# What Does This Face of TIC 32 Ask of a Binder?

Picture the surface first: a strand, stretches of helix, and the loops that join them, much of it greasy, with a few polar and charged groups among the grease. It belongs to a short-chain dehydrogenase, TIC 32, chloroplastic-like, from rosids. Over it lies a minibinder of 63 residues. Structures and outcomes alike come from a structure prediction model, not from measurement, and real binding may differ.

The target's sequence: EVTQGIDGTGFTAIVTGASSGIGAETTRVLALRGVHVIMAVRNVDAGRSVKEAILKELPSAKIDVMELDLSSMASVRKFVLDYQSSALPLNLLM

The starting binder's sequence: MSELEKKFLEFYKILKKIDPDYQAGLFRDKKGNPIFIIEDYDEDDEESKKTFEKLLEIVKLLQ

Predicted starting complex, target first:
């Protein structure tokens, strides 16, 4: 329960390291406020476990898990391409 | 101060309470959508400095 009425609807947050304890709490807090959180993680399975735990508490949370390894430019480039394409397939398939 | 900037600052205060070392920036992607980019930055860690540079590349590519 929080007395601050911050509304994050319409915002997207990219949270690096989001499968860690601090990153998981950050994801939960932002998602509670309606922010669409992209969990940018090296281990997607760990990220999905955190996402599922949050969804049990916050069933309407908007969380996506995306792989990101900041030590790899190939991973960085793929992350950007996947992000940029995420809305287009839905609109184009209408 | 714009409404978007006011909301960012409120979220930034919350993030700093979780971890004082959090860094966050407010950006817009190519479609104009507001994006928070959030990183736990450790100034005493050389690896953290290198990953921060890579994060800046993500910002550049998204804009």
């Amino acid at each position: 329960e929080v007395t601050q009425g911050i509304d994050g609807t319409g915002f997207t947050a990219i949270v690096t390291g989001a499968s860690s304890g601090i990153g998981a709490e950050t994801t939960r807090v932002l998602a509670l406020r309606g922010v669409h959180v992209i969990m940018a993680v090296r281990n997607v399975d760990a990220g999905r476990s955190v996402k599922e735990a949050i969804l049990k508490e916050l069933p309407s949370a908007k969380i996506d898990v995306m792989e990101l390894d900041l030590s790899s430019m190939a991973s960085v480039r793929k992350f950007v391409l996947d992000y940029q394409s995420s809305a287009l397939p839905l609109n184009l398939l209408m | 101060m714009s409404e978007l900037e006011k909301k960012f600052l409120e979220f930034y205060k919350i993030l700093k309470k979780i971890d004082p070392d959090y860094q966050a920036g407010l950006f817009r992607d190519k479609k104009g959508n507001p994006i928070f980019i959030i990183e736990d930055y450790d100034e005493d860690d050389e690896e953290s400095k290198k990953t921060f540079e890579k994060l800046l590349e993500i910002v550049k590519l998204l804009q």

How does the binder cover this surface? Its first helix lies over the target's I6, F11 and T26, with the binder's own F11 reaching I6, G8, L30, R33 and V35. Its second strand pairs with the target's strand from F11 to T16. Its second helix meets the target from L68 to Q84. We change a residue or two at a time, always on the current lead.

## D19W and K31M

Binder D19 sits in the loop after the first helix, against the target's I22. K31, in another loop, touches nothing steadily. What happens if both become large and greasy?

The design is a poorer predicted binder, so the starting design stays the current lead. The model cannot place either new side chain with confidence. Tryptophan may be too bulky for this spot, but the two mutations are not separated.

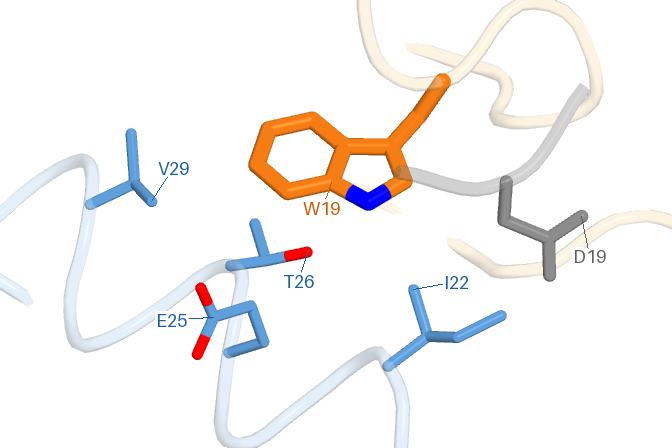
D19W, with the old side chain in gray, the new one in orange and the target's I22, E25, T26 and V29 in blue. Throughout, dashed lines are the polar contacts of just the one model drawn; the description keeps to bonds found in a majority of the models.

## E10Q and I38V

E10, on the first helix, rests against the target's I6. I38, on the second strand, shares backbone H-bonds with I14 and T16. Does either mind a modest trim?

Apparently not: this is about as good a predicted binder, and the lead stays. Q10 still meets I6, and V38 keeps the backbone H-bonds while touching V15. Valine is greasy like isoleucine, which probably explains the calm.

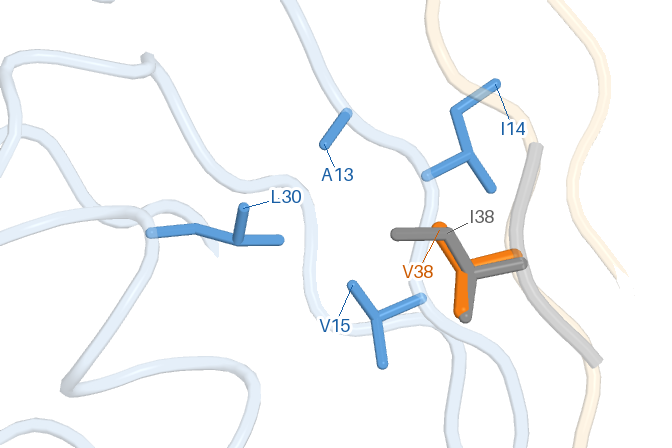
I38V beside the target's A13, I14, V15 and L30.

## I38A and L61F

Now I38 shrinks further, to alanine. On the second helix, L61 touches the target's V80, and its backbone H-bonds to Q84; it becomes phenylalanine. Can one side give up bulk while the other gains it?

The result is a poorer predicted binder, and the lead holds. Neither new residue has a trustworthy position. Alanine may leave too little greasy surface, though L61F could equally be at fault.

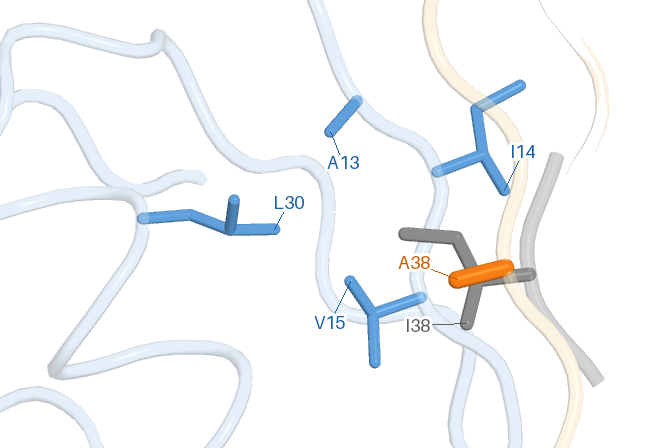
I38A beside the target's A13, I14, V15 and L30.

## L15M and L61N

L15, on the first helix, touches the target's T26. L61 again faces V80, and this time turns polar. Which matters more, grease or shape?

We cannot separate them, but together they make a far poorer predicted binder, and the lead is unchanged. No reliable contacts can be read for either. A polar asparagine facing V80 is a plausible culprit.

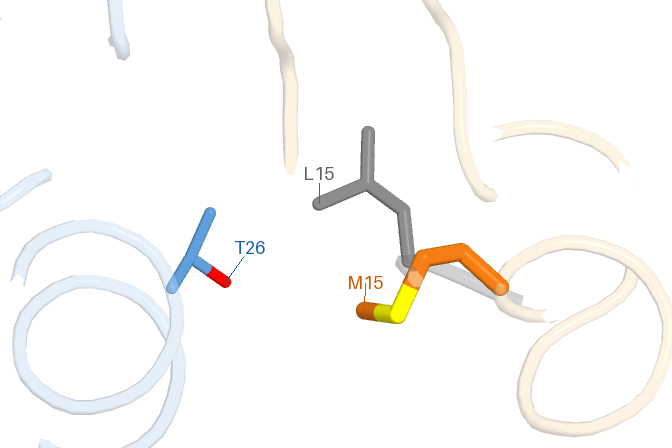
L15M laid onto the earlier design's pose, near the target's T26.

## L4E and F36I

L4, near the start of the first helix, touches the target's F11. F36, mid-strand, covers F11 and A13 and shares backbone H-bonds with T12 and I14. Would you trade grease for charge at one, and an aromatic ring for a branched chain at the other?

The trade yields a better predicted binder, and it becomes the current lead. Both new residues keep the old partners, while K7 also gains the target's I6. Those contacts do not settle which mutation helps, or why.

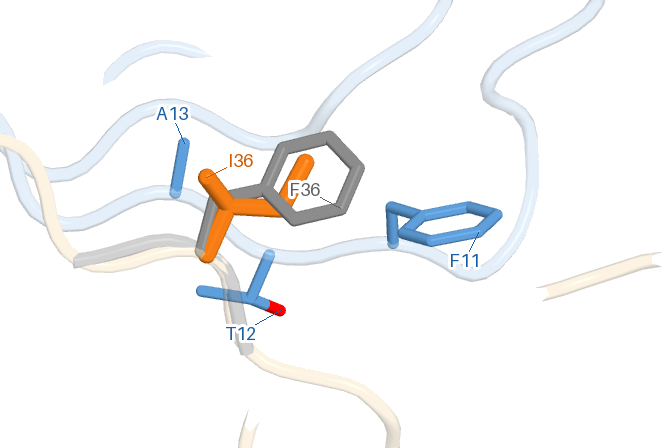
F36I beside the target's F11, T12 and A13.

## K7R and I18R

Binder K7 touches the target's I6, D7 and F11, and its side chain H-bonds to the backbone of D7. I18, further along the helix, covers E25, T26 and V29. Can arginine serve at both?

It makes a far poorer predicted binder, so the lead stays. The model commits to no position for either arginine. One likely problem is a charge at 18, where a greasy residue had met V29.

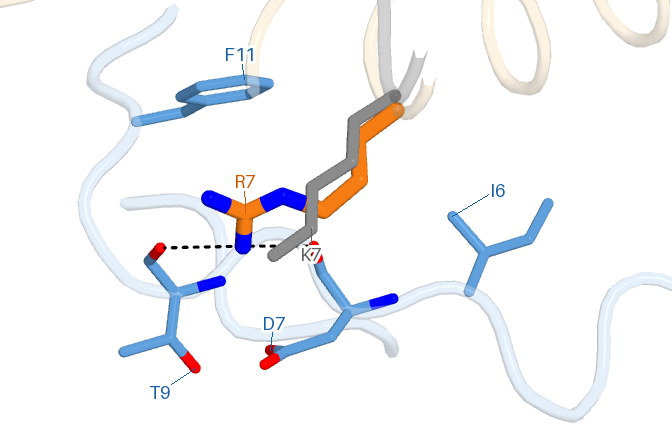
K7R near the target's I6, D7, T9 and F11.

## K7N and D29M

K7 changes again, to a shorter, uncharged residue. D29, on the first strand, H-bonds to the target's Y83, and becomes methionine. How much do these polar links count?

Perhaps a good deal: this too is a far poorer predicted binder, and the lead survives. No dependable contacts replace the old ones. Methionine's side chain cannot offer aspartate's charged H-bond, but the loss at K7 is mixed in.

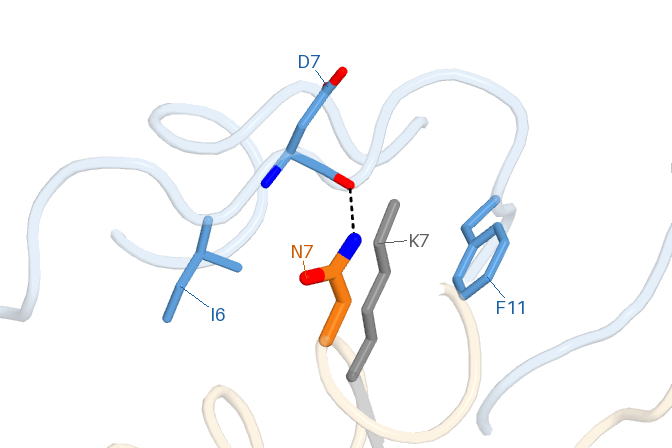
K7N near the target's I6, D7 and F11.

## D19M and K54Q

D19 still touches the target's I22. K54, on the second helix, lies along L70, M73 and V76. What if the loop gains grease and the helix loses a charge?

We get a poorer predicted binder, and the lead is kept. M19 actually adds contact with T26, while Q54 loses M73. Elsewhere, Y22 gives up its H-bond to T26, so the greasy newcomer may disturb its neighbors.

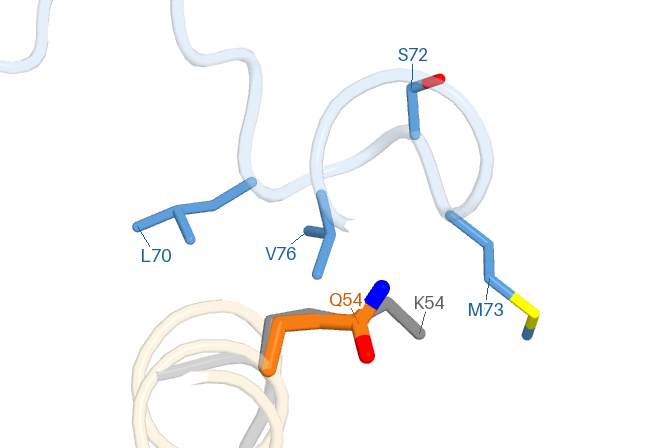
K54Q near the target's L70, S72, M73 and V76.

## E10V and F11N

E10 touches the target's I6. Next to it, binder F11 reaches I6, G8, L30, R33 and V35. Can the helix swap its grease from one position to the other?

No: the design is a far poorer predicted binder, and the lead remains. Neither replacement is placed confidently. Asparagine is small and polar, a weak substitute for a broad aromatic ring, although E10V may contribute.

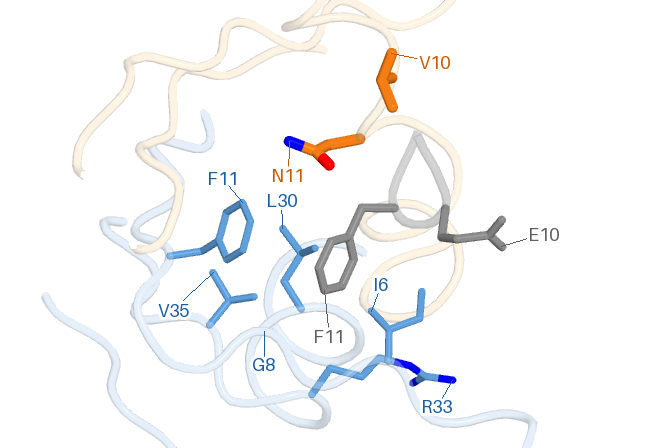
F11N and E10V laid onto the earlier design's pose, near the target's I6, G8, F11, L30, R33 and V35.

## I36N and I58L

I36 covers the target's F11 and A13 and pairs with the backbone of T12 and I14. I58, on the second helix, meets L68, V76, F79 and V80. One turns polar; the other only changes shape. Is that tolerable?

The answer is a far poorer predicted binder, with the lead unmoved. Both positions become uncertain. Polar asparagine against F11 and A13 is the likelier trouble, yet I58L is not cleared.

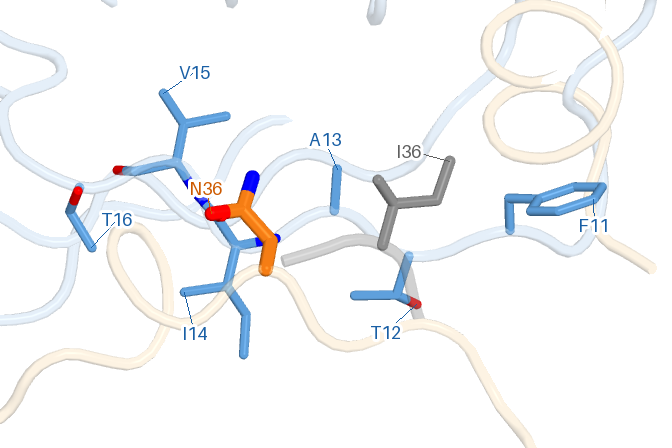
I36N laid onto the earlier design's pose, near the target's strand from F11 to T16.

## D19N and I37L

D19 returns, now trading its charge for a neutral polar group of similar size. I37, on the second strand, touches the target's I14 and becomes leucine. Do such quiet changes matter?

They do: this is a better predicted binder and the new current lead. N19 only grazes I22, L37 keeps I14, and L62 gains V80, while E39 loses an H-bond to T16. With contacts both won and lost, the cause stays open.

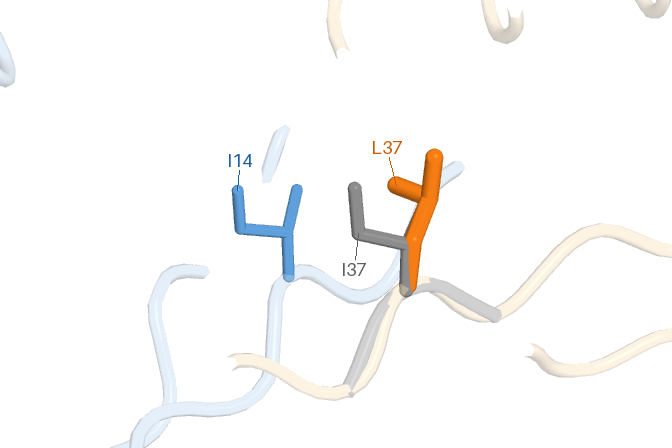
I37L beside the target's I14.

## E10Q and K30R

E10 still rests on the target's I6, and K30, in a loop, just grazes Q84. Does glutamine fare differently on this newer background?

It does not. The design is level with the current lead as a predicted binder, and the lead stays. Both residues keep their old contacts, so the charge at 10 seems to matter little.

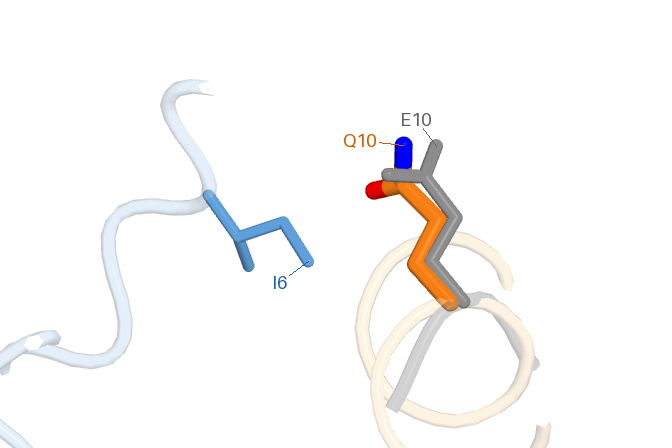
E10Q beside the target's I6.

## Y12K and L15I

Y12, on the first helix, has no steady partner on the target. L15 only grazes T26 and L30. Suppose the first becomes charged and the second branched: gain or loss?

Gain: a better predicted binder, now the current lead. K12 still touches nothing steadily, but I15 rests firmly against T26 and L30. That fuller greasy contact may help, though Y12K could share the credit.

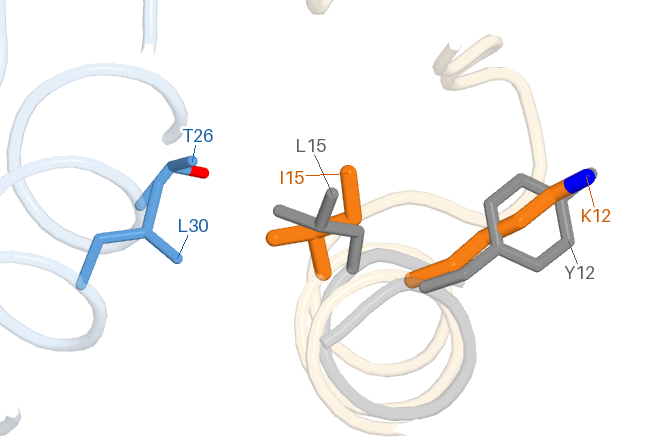
L15I and Y12K, with the target's T26 and L30.

## F11V and I36V

Binder F11 still reaches the target's I6, G8, L30, R33 and V35, and I36 still covers F11 and A13. Both become valine, so grease stays but size falls. Is grease enough?

It seems not: this is a far poorer predicted binder, and the lead stands. V36 keeps its partners, whereas V11 loses all five of the old ones and touches only the target's F11. Lost size at 11 is the likely reason.

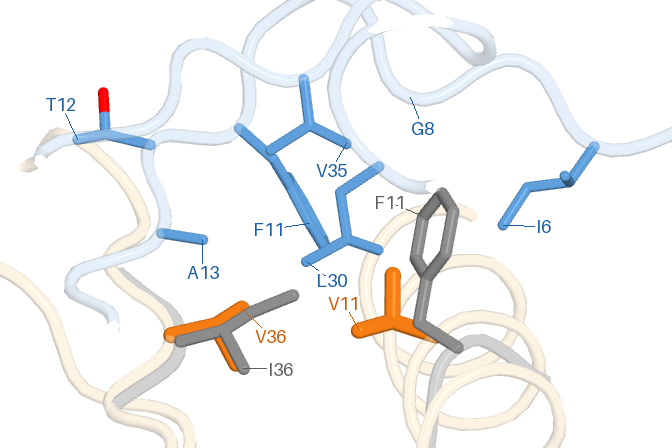
I36V and F11V, with the target's I6, G8, F11, T12, A13, L30 and V35.

## D21K and T51E

D21, in a loop, has no steady partner. T51, on the second helix, touches the target's L70. One charge flips and another appears. Should the interface notice?

The prediction does: a better predicted binder, carried forward as the current lead. Yet K21 still touches nothing steadily and E51 still meets L70. The contacts leave the gain unexplained.

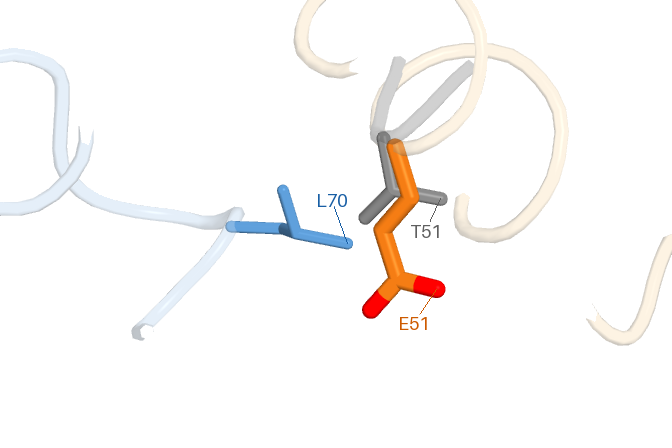
T51E beside the target's L70.

## E10K and K54R

E10 touches the target's I6. K54 lies along L70, M73 and V76, and its side chain H-bonds to the backbone of L70. Can 10 reverse its charge while 54 keeps its own?

It can, with no clear change: about as good a predicted binder, and the lead is retained. K10 holds I6. R54 adds an H-bond to the backbone of S71 but gives up V76, a trade that may roughly balance.

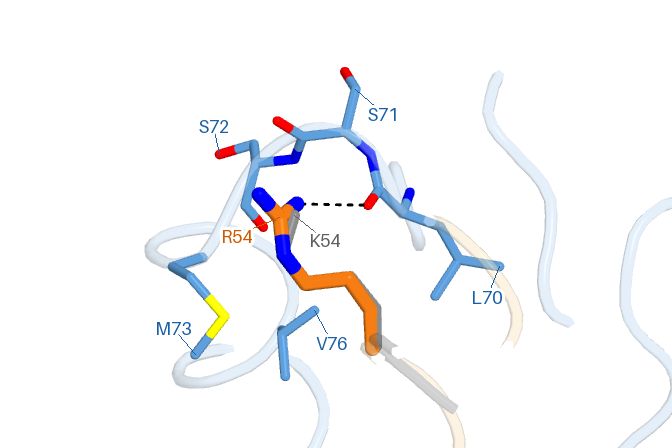
K54R near the target's L70, S71, S72, M73 and V76.

## D40E and E53K

D40, on the second strand, just grazes the target's T16, and E53, on the second helix, touches nothing steadily. Can changes this remote count?

They give a better predicted binder, which becomes the current lead. E40 still only grazes T16 and K53 remains free of the target. Nothing in the contacts accounts for it.

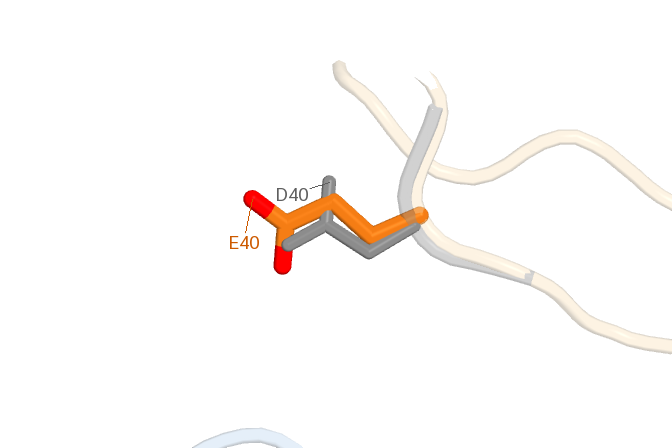
D40E, with no target residue close enough to be drawn.

## I15L and K54F

I15 rests on the target's T26 and L30, and K54 keeps its contacts and H-bond at L70. What if 15 goes back to leucine and 54 becomes aromatic?

The outcome is about as good a predicted binder, so the lead stays. L15 only grazes its partners, while F54 spreads over L70, S71, S72, M73 and V76 without the H-bond. Gains at 54 may offset losses at 15.

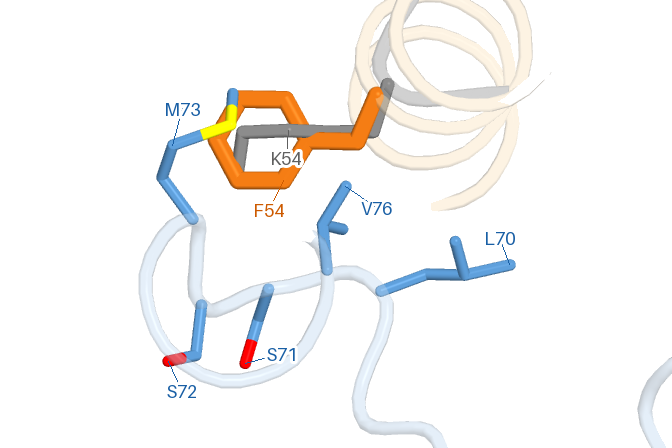
K54F near the target's L70, S71, S72, M73 and V76.

## Where do we end?

The overall best is the design that gained D40E and E53K. It also carries L4E, Y12K, L15I, D19N, D21K, F36I, I37L and T51E, and is a far better predicted binder than the start.

Its sequence: MSEEEKKFLEFKKIIKKINPKYQAGLFRDKKGNPIILIEEYDEDDEESKKEFKKLLEIVKLLQ

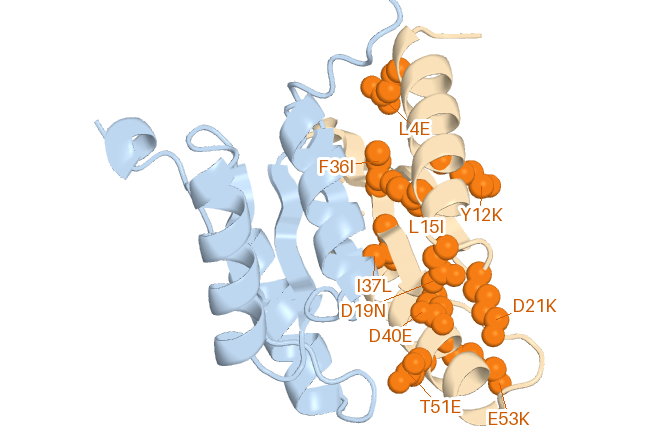
The whole final complex, with the target in pale blue, the binder in pale orange and the side chains that differ from the start as orange spheres.

## What does this target want from a binder?

The predictions favor a large aromatic at binder position 11, facing the target's I6, L30 and V35; both smaller replacements come with heavy losses. They favor greasy, branched residues on the second strand: isoleucine at 36, and isoleucine or valine at 38. Asparagine at 36 and alanine at 38 both fare badly, though always in company.

On the first helix, lysine at 7 and isoleucine at 18 look worth keeping, and 15 accepts isoleucine or leucine. On the second helix, keep 58 and 61 greasy, as isoleucine and leucine, against V76 and V80. D29's H-bond to Y83 also seems worth preserving.

Where is there freedom? Position 10 takes glutamate, glutamine or lysine with little change. Position 54 accepts lysine, arginine or phenylalanine, while glutamine appears only in a poorer design. At 19, small and polar is the safer choice, since tryptophan and methionine both accompany losses. Charges at 4, 12, 21, 51 and 53 all arrive in better designs, but in pairs, so their separate worth is unknown.

What should we avoid? Chiefly, polar or undersized side chains where the binder meets the target's greasy patches.